# A nanobody against a clostridial GH25 lysozyme

The target was a GH25 family lysozyme from Clostridium: MRGIDISMHNGNINFDSVKNAGYDVVIIKATEGVQYVDPFLGQHYNGAKAAGLNIGFYHFMSEKTDPSQQAVDFWNSIKDKQFNVMPCLDIETNSWGRSSNQITDRCLEFLNKFKALSGLSCM

The starting binder was a nanobody, numbered sequentially along its chain: QVQLQESGGGLVQAGGSLRLSCAASGSISSDSYMGWYRQAPGKQREFVAISYGGNTYYAGSVKGRFTISRDNAKNTVYLQMNSLEPEDTAVYYCNVYEDDENYWGQGTQVTVSA

The two are predicted to dock like this:
């Protein structure tokens, strides 16, 4: 299966063209940090669903706020939507200079909280 | 804490233009999310435009008619609204997201008459 990840940076997307280009899966940005929902989440979800694509969501991890609260916000943004791809945690920055162990501990906190809320694994 | 002050709303005839301004108090990073949402009576608040990292993004319903711009030195974001239509009638809210904090203005009314 071929997939792409998308967010507001992709803007308006023609999901039939995505499918015709040979992509089967879209991973849609839902949230970032705490209290931020991607402005395009709704239209990306609706468009991908209408095109019959396989749908997943991702959360962009903030270095600053509690991983457990981030997991709550992520689950709340997707729990009422239909998806069939494992939810994803996206970790792209280390501006705070954390060690590998500290980053791992924050990721595990997020993943454990997400599973407690949803009953689903997150990668 | 960031406080947001919108201005520039008002009554305009269809086909007309308005320019909204939103001045932010306090310290705001040059790469924060700054944008505009709107809410018509009885409807949910909807995304209009956002500026992040030197790039701009628009809802499909306003693309080509509205332009968001940002003056980081003044901590101000603008919305130039051209070719206004009655369906653009709404309260327009300024929004800033920075350091995991979500800030909203009080809103400014835009009314577009036929």
């Amino acid at each position: 299966m071929r997939g792409i990840d998308i967010s507001m940076h992709n803007g308006n997307i023609n999901f039939d063209s995505v499918k015709n280009a040979g992509y089967d899966v879209v991973i849609i940005k839902a949230t970032e940090g705490v209290q931020y929902v991607d402005p395009f989440l709704g239209q990306h979800y609706n468009g991908a669903k209408a095109a019959g694509l396989n749908i997943g969501f991702y959360h962009f991890m903030s270095e600053k706020t509690d991983p457990s609260q981030q997991a709550v916000d992520f689950w709340n943004s997707i729990k009422d939507k239909q998806f069939n791809v494992m939810p994803c945690l996206d970790i792209e920055t280390n501006s705070w200079g954390r060690s590998s162990n500290q980053i791992t501990d924050r990721c595990l906190e997020f993943l454990n909280k997400f599973k407690a809320l949803s009953g689903l694994s997150c990668m | 804490q960031v406080q947001l002050q919108e201005s520039g709303g008002g009554l305009v005839q269809a086909g007309g233009s308005l320019r909204l301004s939103c001045a932010a108090s306090g310290s705001i990073s040059s790469d924060s999310y700054m944008g505009w949402y709107r809410q018509a009576p009885g409807k949910q608040r909807e995304f209009v435009a956002i500026s992040y990292g030197g790039n701009t993004y628009y809802a499909g319903s306003v693309k080509g008619r509205f332009t968001i711009s940002r003056d980081n030195a003044k901590n101000t974001v603008y919305l130039q609204m051209n070719s206004l239509e009655p369906e653009d009638t709404a309260v327009y809210y300024c929004n800033v997201y920075e350091d995991d904090e979500n800030y909203w203005g009080q809103g400014t009314q835009v009314t577009v008459s036929a």

At the site, target M8, H9, P39 and F40 met the binder's CDR2 loop and framework residue F47. In the middle, target E32, V34, Q35 and Y36 received binder Y33 from CDR1 and Y97 and N102 from CDR3. A polar target loop bearing S62, K64 and T65 faced the CDR3 aspartates D99 and D100.

All structures and binding effects were computed, not measured. Each mutant was made from the best design so far, the incumbent, and compared with it.

## CDR3 and its neighbours at the target loops

Grafting Y57S, Y97D and D100R onto the starting design greatly loosened its predicted grip. No reliable pose emerged. Binder Y97 had hydrogen-bonded to the backbone of target E32 and V34, and binder D100 to target S62 and T65. Placing an acid near target E32 and a base near target K64 may have caused repulsion.

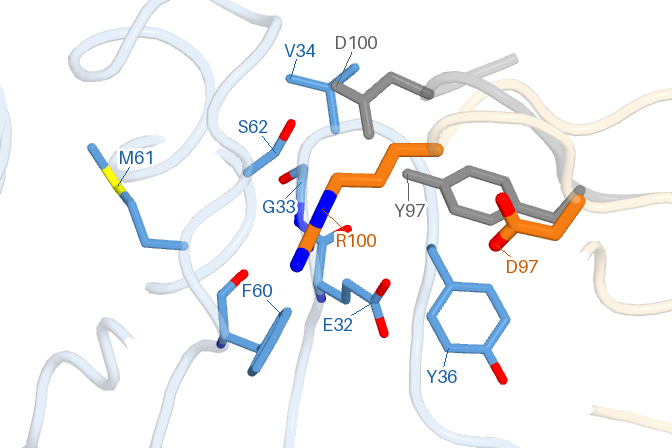
Y97D and D100R overlaid on the earlier pose near target E32, V34 and S62, with old side chains gray, new ones orange and target residues blue. These views use one predicted model apiece and draw its polar contacts as dashes; only those that persist from model to model count as bonds in the text.

Y97W with N102H sharply weakened predicted binding and left the pose uncertain. Both original residues had hydrogen-bonded to the target backbone, binder N102 at target Q35. Such bonds demand close geometry, which the bulkier replacements perhaps could not supply.

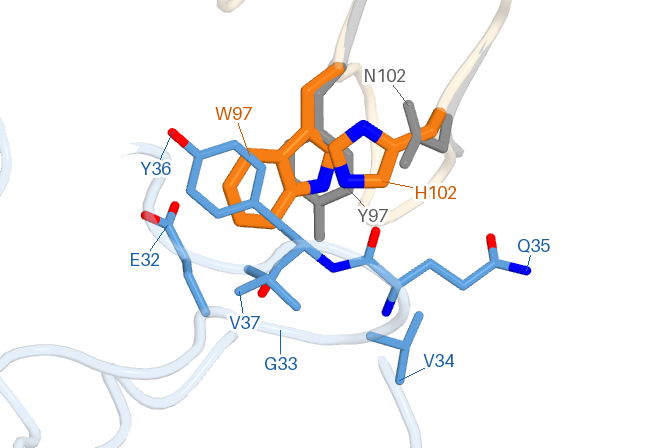
Y97W and N102H overlaid on the earlier pose near target E32, Q35 and Y36.

For Y33S, D99R and E101L, computed binding was lower, and the pose changed. Binder Y33 had lain against target M8, E32 and Y36 and hydrogen-bonded to E32; the small serine kept only M8. Reversing the charge of binder D99 removed its salt bridge to target K64. Position 101 made no lasting contact in either form.

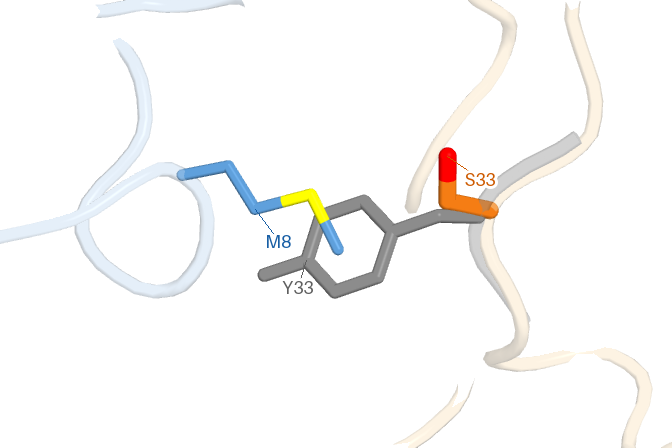
Y33S beside target M8, with the old binder overlaid on the new pose.

Through Y97H and D100L, predicted affinity fell. In a different pose, the histidine met target M8 and Y36 and hydrogen-bonded to E32, but lacked the tyrosine's backbone bonds. The leucine, which has no polar group, traded bonds to target S62 and T65 for contact with F60.

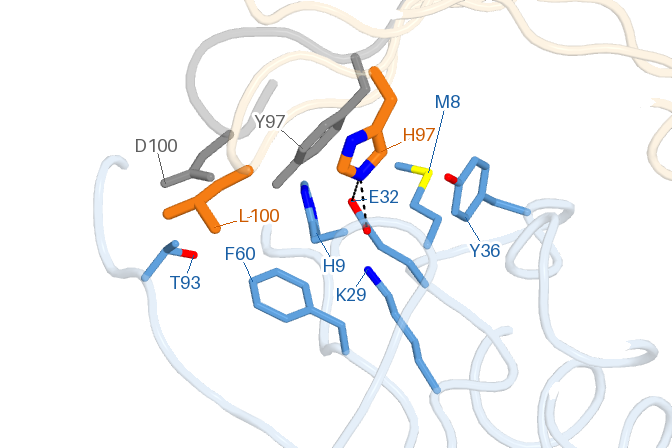
Y97H and D100L near target E32, Y36 and F60, with the old binder overlaid on the new pose.

## CDR2 and the surface around target M8

Grafting Y52F and Y57G onto the starting design improved its predicted grip, and this mutant became the incumbent. Binder F52 still covered target M8 and H9. Glycine 57 only grazed target F40, giving up the tyrosine's packing on M8, H9 and F40 and its hydrogen bond to H9. The contacts did not explain the gain.

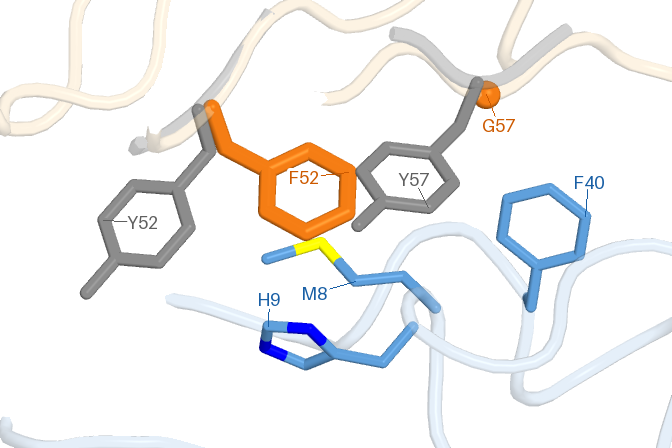
Y52F and Y57G beside target M8, H9 and F40.

F52L, Y58F and Y97K greatly weakened modelled binding, with no dependable pose. Binder Y58 had only skimmed the target, whereas F52 had covered target M8 and H9, and binder Y97 had rested on target Y36. Losing those two rings probably mattered more than losing a peripheral hydroxyl.

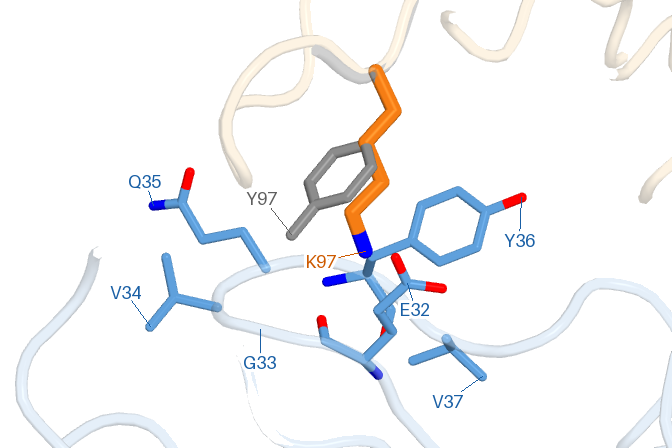
Y97K overlaid on the earlier pose near target E32, V34 and Y36.

For I50V with A59L, predicted binding was much lower. Binder I50 had packed against target P39, while the shorter valine merely brushed target M8. Position 59 grazed target Q43 before and after. Poorer hydrophobic filling was plausible, though these small contact changes hardly accounted for so large a loss.

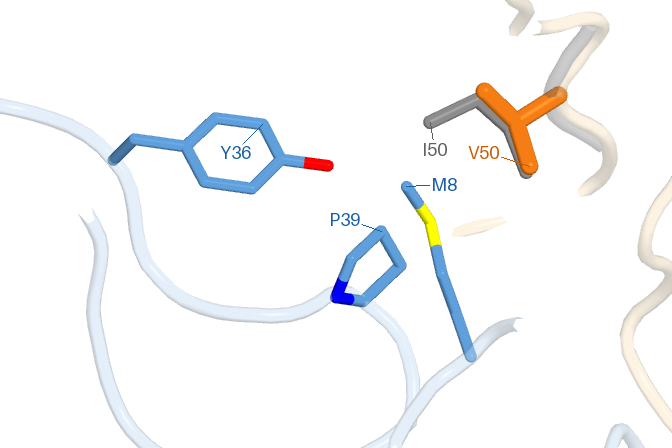
I50V beside target M8, Y36 and P39.

With Y33N and F52Y, expected affinity fell. The restored binder Y52 added a hydrogen bond to the backbone of target M8, but binder N33 replaced broad packing and a bond to target E32 with a bond to target Y36. Binder Y97 also lost its bonds to the target backbone. The short amide seemed a poor way to span the central site.

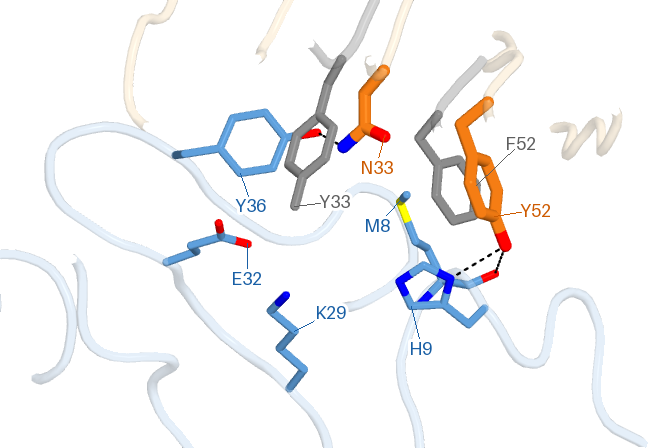
Y33N and F52Y beside target M8, H9, E32 and Y36.

## The three CDRs around target E32 and Y36

Grafting F52T, D99E and N102T onto the incumbent severely loosened its computed grip and left no trustworthy pose. The mutations removed the ring on target M8 and H9, lengthened the acid paired with target K64, and replaced the amide bonded to target Q35. Their separate costs could not be resolved.

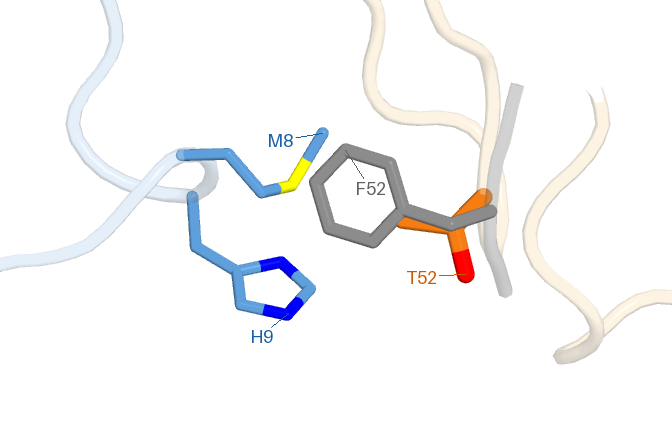
F52T beside target M8 and H9.

Y33I, G57Y and Y97W greatly weakened predicted binding, and the binder could not be placed reliably. Isoleucine had no hydroxyl to continue the bond from binder Y33 to target E32. Tryptophan may again have fitted poorly at 97, while G57Y reversed part of the earlier favourable pair.

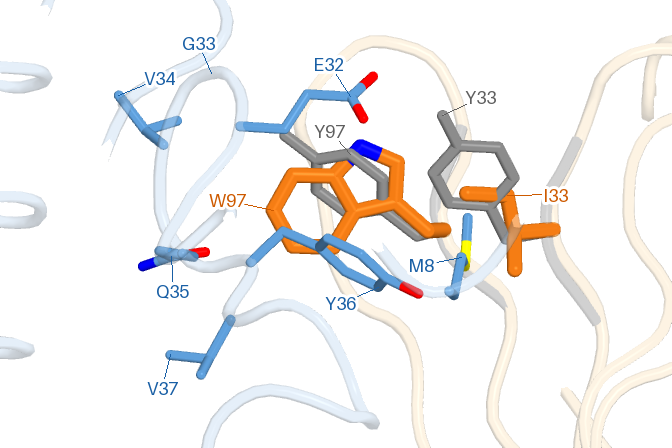
Y97W and Y33I overlaid on the earlier pose near target M8, E32 and Y36.

For S32A, G57Y and N102D, modelled binding was far lower, without a settled pose. Binder S32 had made no stable contact. Aspartate at 102 could not donate a hydrogen bond to the backbone of target Q35 as asparagine could, and the returning bulk at 57 may have added to the cost.

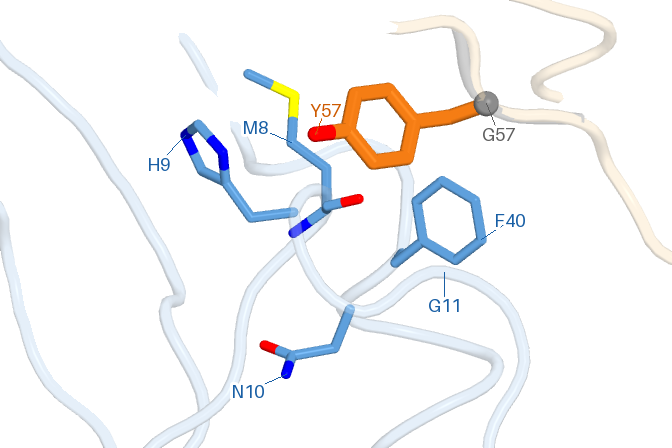
G57Y overlaid on the earlier pose near target M8, H9 and F40.

Through Y33K, F52Y and N102L, predicted affinity rose, and all three joined G57 in the incumbent. Binder K33 kept the packing on target M8 and Y36 and formed a salt bridge with E32, a dual role suited to lysine's long chain and charged tip. Binder L102 exchanged a hydrogen bond for packing on target Q35 and Y36, while binder Y52 stayed on target M8 and H9. The gains apparently outweighed losing the bonds from binder Y97 to the target backbone and the contact of binder I50 with target P39.

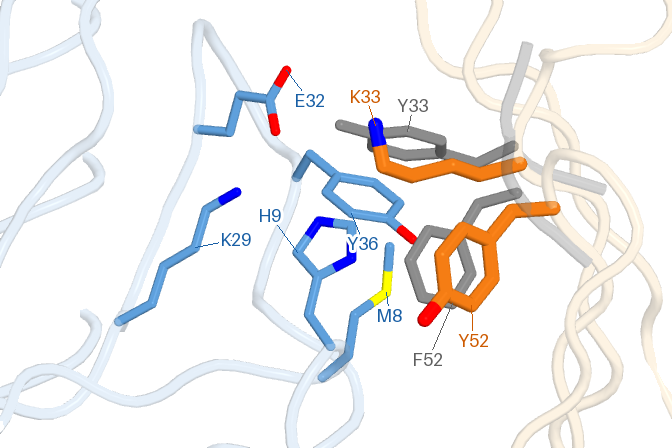
Y33K and F52Y beside target M8, H9, E32 and Y36.

## The flanks at target H9 and K64

Grafting I50Y and E101W onto the incumbent greatly loosened its predicted grip. Binder I50 had rested on target M8; the tyrosine added a bond to that residue's backbone and reached target F40. However, binder E101 had by now formed a salt bridge with target K64, and tryptophan found no steady partner. Binder K33 also came near the like-charged target K29, so electrostatic costs may have exceeded the packing gains.

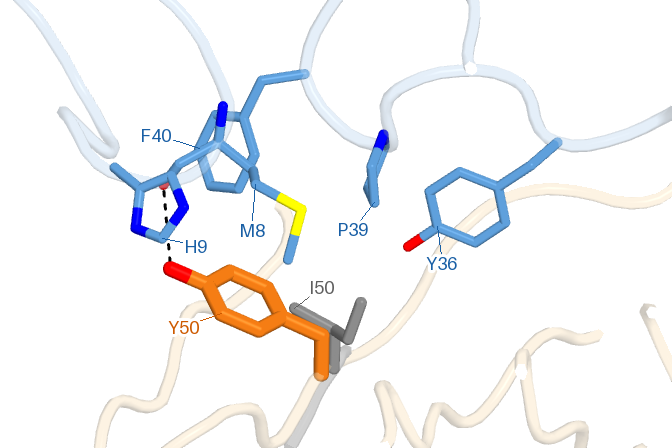
I50Y beside target M8, P39 and F40.

Y52R, Y97F and D100Q weakened computed binding. The arginine kept target M8 but lost H9, and the phenylalanine preserved packing on target E32 and Y36. The glutamine turned a like-charge approach to target E32 into a hydrogen bond, seemingly a benefit. The lost ring at 52 or the lost negative charge near target K64 could have outweighed it.

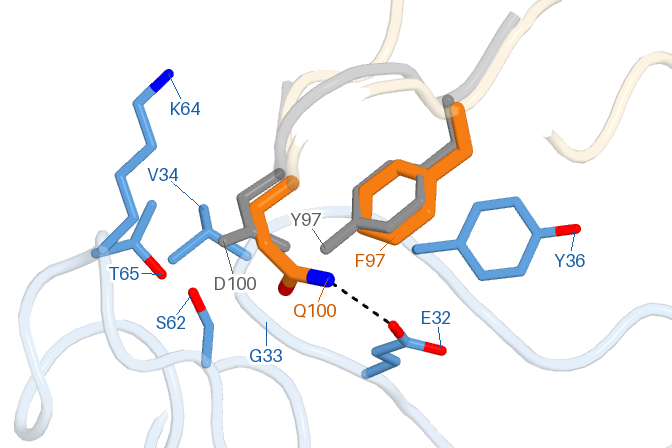
D100Q and Y97F beside target E32, Y36, S62 and K64.

For Y52R, Y97N and E101D, predicted binding was far lower, and no pose was convincing. The binder lost the rings that had covered target M8 and H9 and target E32 and Y36. The shorter acid at 101 may also have struggled to reach target K64.

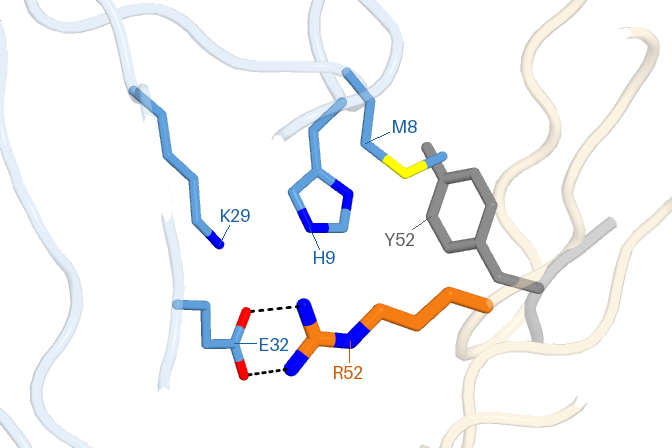
Y52R beside target M8, H9, K29 and E32.

With N55R, Y58T and Y97F, modelled affinity rose, and this mutant became the incumbent. Binder R55 brushed target H9, where asparagine had made no steady contact. Binder Y58 had only grazed the surface, but the backbone of T58 hydrogen-bonded to target N12, and that of binder G60 to target Q43. The smaller threonine perhaps let the main chain settle closer. Binder F97 kept its packing on target E32 and Y36, suggesting that the hydroxyl had become dispensable.

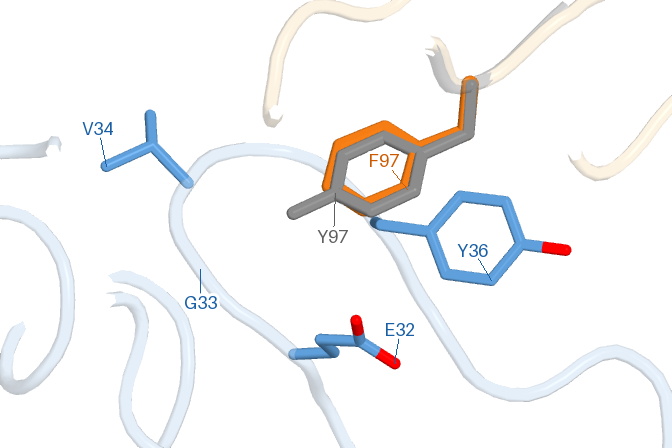
Y97F beside target E32, V34 and Y36.

## The central site and the acidic tip of CDR3

Grafting K33M, F97I and D100S onto the incumbent sharply loosened its expected grip, leaving the pose unresolved. Methionine resembled lysine in length but lacked the charge to pair with target E32. The ring against target Y36 and the carboxylate bonded to target S62 disappeared at the same time.

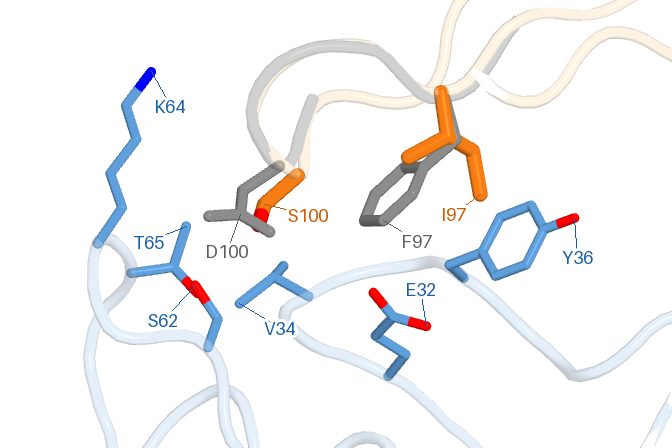
D100S and F97I overlaid on the earlier pose near target E32, Y36, S62 and K64.

K33I, F97M and D100H greatly weakened predicted binding, and the pose shifted. The isoleucine retained only target M8, losing the salt bridge, although the methionine still met target E32 and Y36. The histidine left target S62 and K64 for E32 and F60. Binder Y37 and W104 gained contact with target Y36, apparently too little to repay the lost packing of binder F47 on target F40 and the lost backbone bonds of binder G60 and D99 to target Q43 and K64.

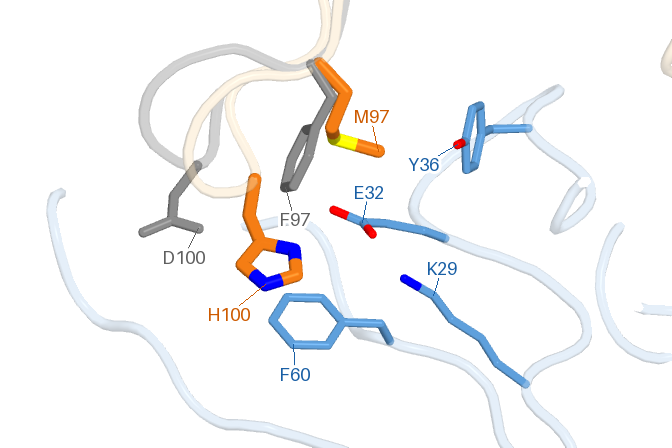
D100H and F97M near target E32, Y36 and F60, with the old binder overlaid on the new pose.

For D99Y, D100E and L102H, computed binding was much lower, with no credible pose. Tyrosine could not maintain the salt bridge to target K64. The longer acid may have disturbed the bond to target S62, and histidine offered a more polar surface than leucine to target Q35 and Y36.

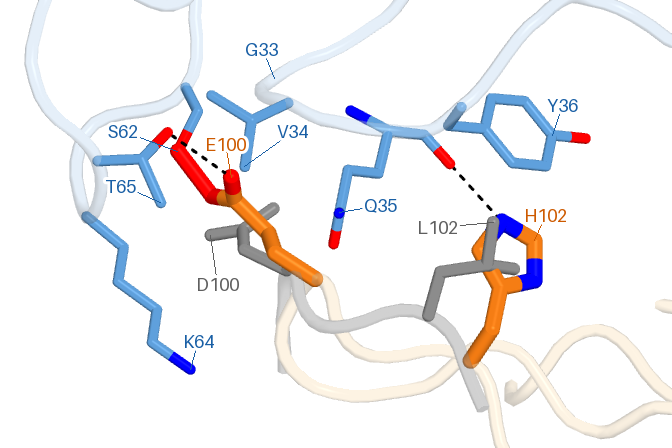
D100E and L102H beside target Q35, Y36, S62 and K64.

## The whole interface

The best design carried Y33K, N55R, Y57G, Y58T, Y97F and N102L, and was predicted to bind far better than the start, with a confidently modelled interface.

Its sequence was: QVQLQESGGGLVQAGGSLRLSCAASGSISSDSKMGWYRQAPGKQREFVAISYGGRTGTAGSVKGRFTISRDNAKNTVYLQMNSLEPEDTAVYYCNVFEDDELYWGQGTQVTVSA

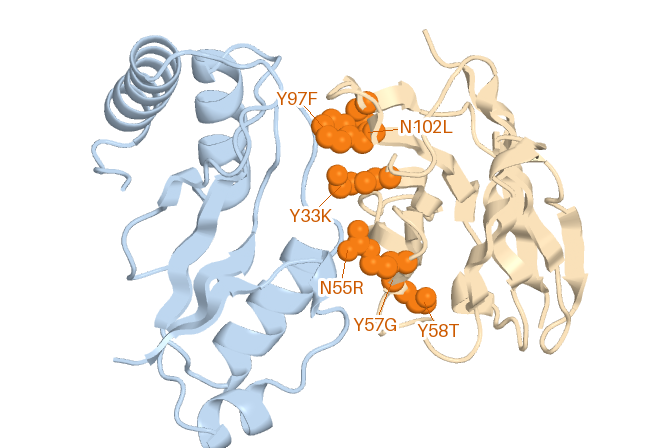
The final complex, with the target pale blue, the binder pale orange and side chains that differ from the start as orange spheres.

Because mutations always came in groups, preferences at single positions remained inferences. At the centre, the predictions favoured a lysine at binder position 33 to pair with target E32, with a phenyl ring at 97 and a leucine at 102 against target Y36. Over target M8, H9, P39 and F40, they favoured keeping the hydrophobic binder residues F47 and I50 and a tyrosine or phenylalanine at 52. Small residues at binder positions 57 and 58 accompanied backbone bonds from 58 and 60 to target N12 and Q43. Facing target S62 and K64, the preferred binder sequence was the acidic run D99, D100 and E101.

The predictions disfavoured mutants with short polar or uncharged aliphatic residues at 33, a smaller or larger residue at 50, a nonaromatic residue at 52, anything tried other than tyrosine or phenylalanine at 97, or a change of charge or length in the acidic tip of CDR3.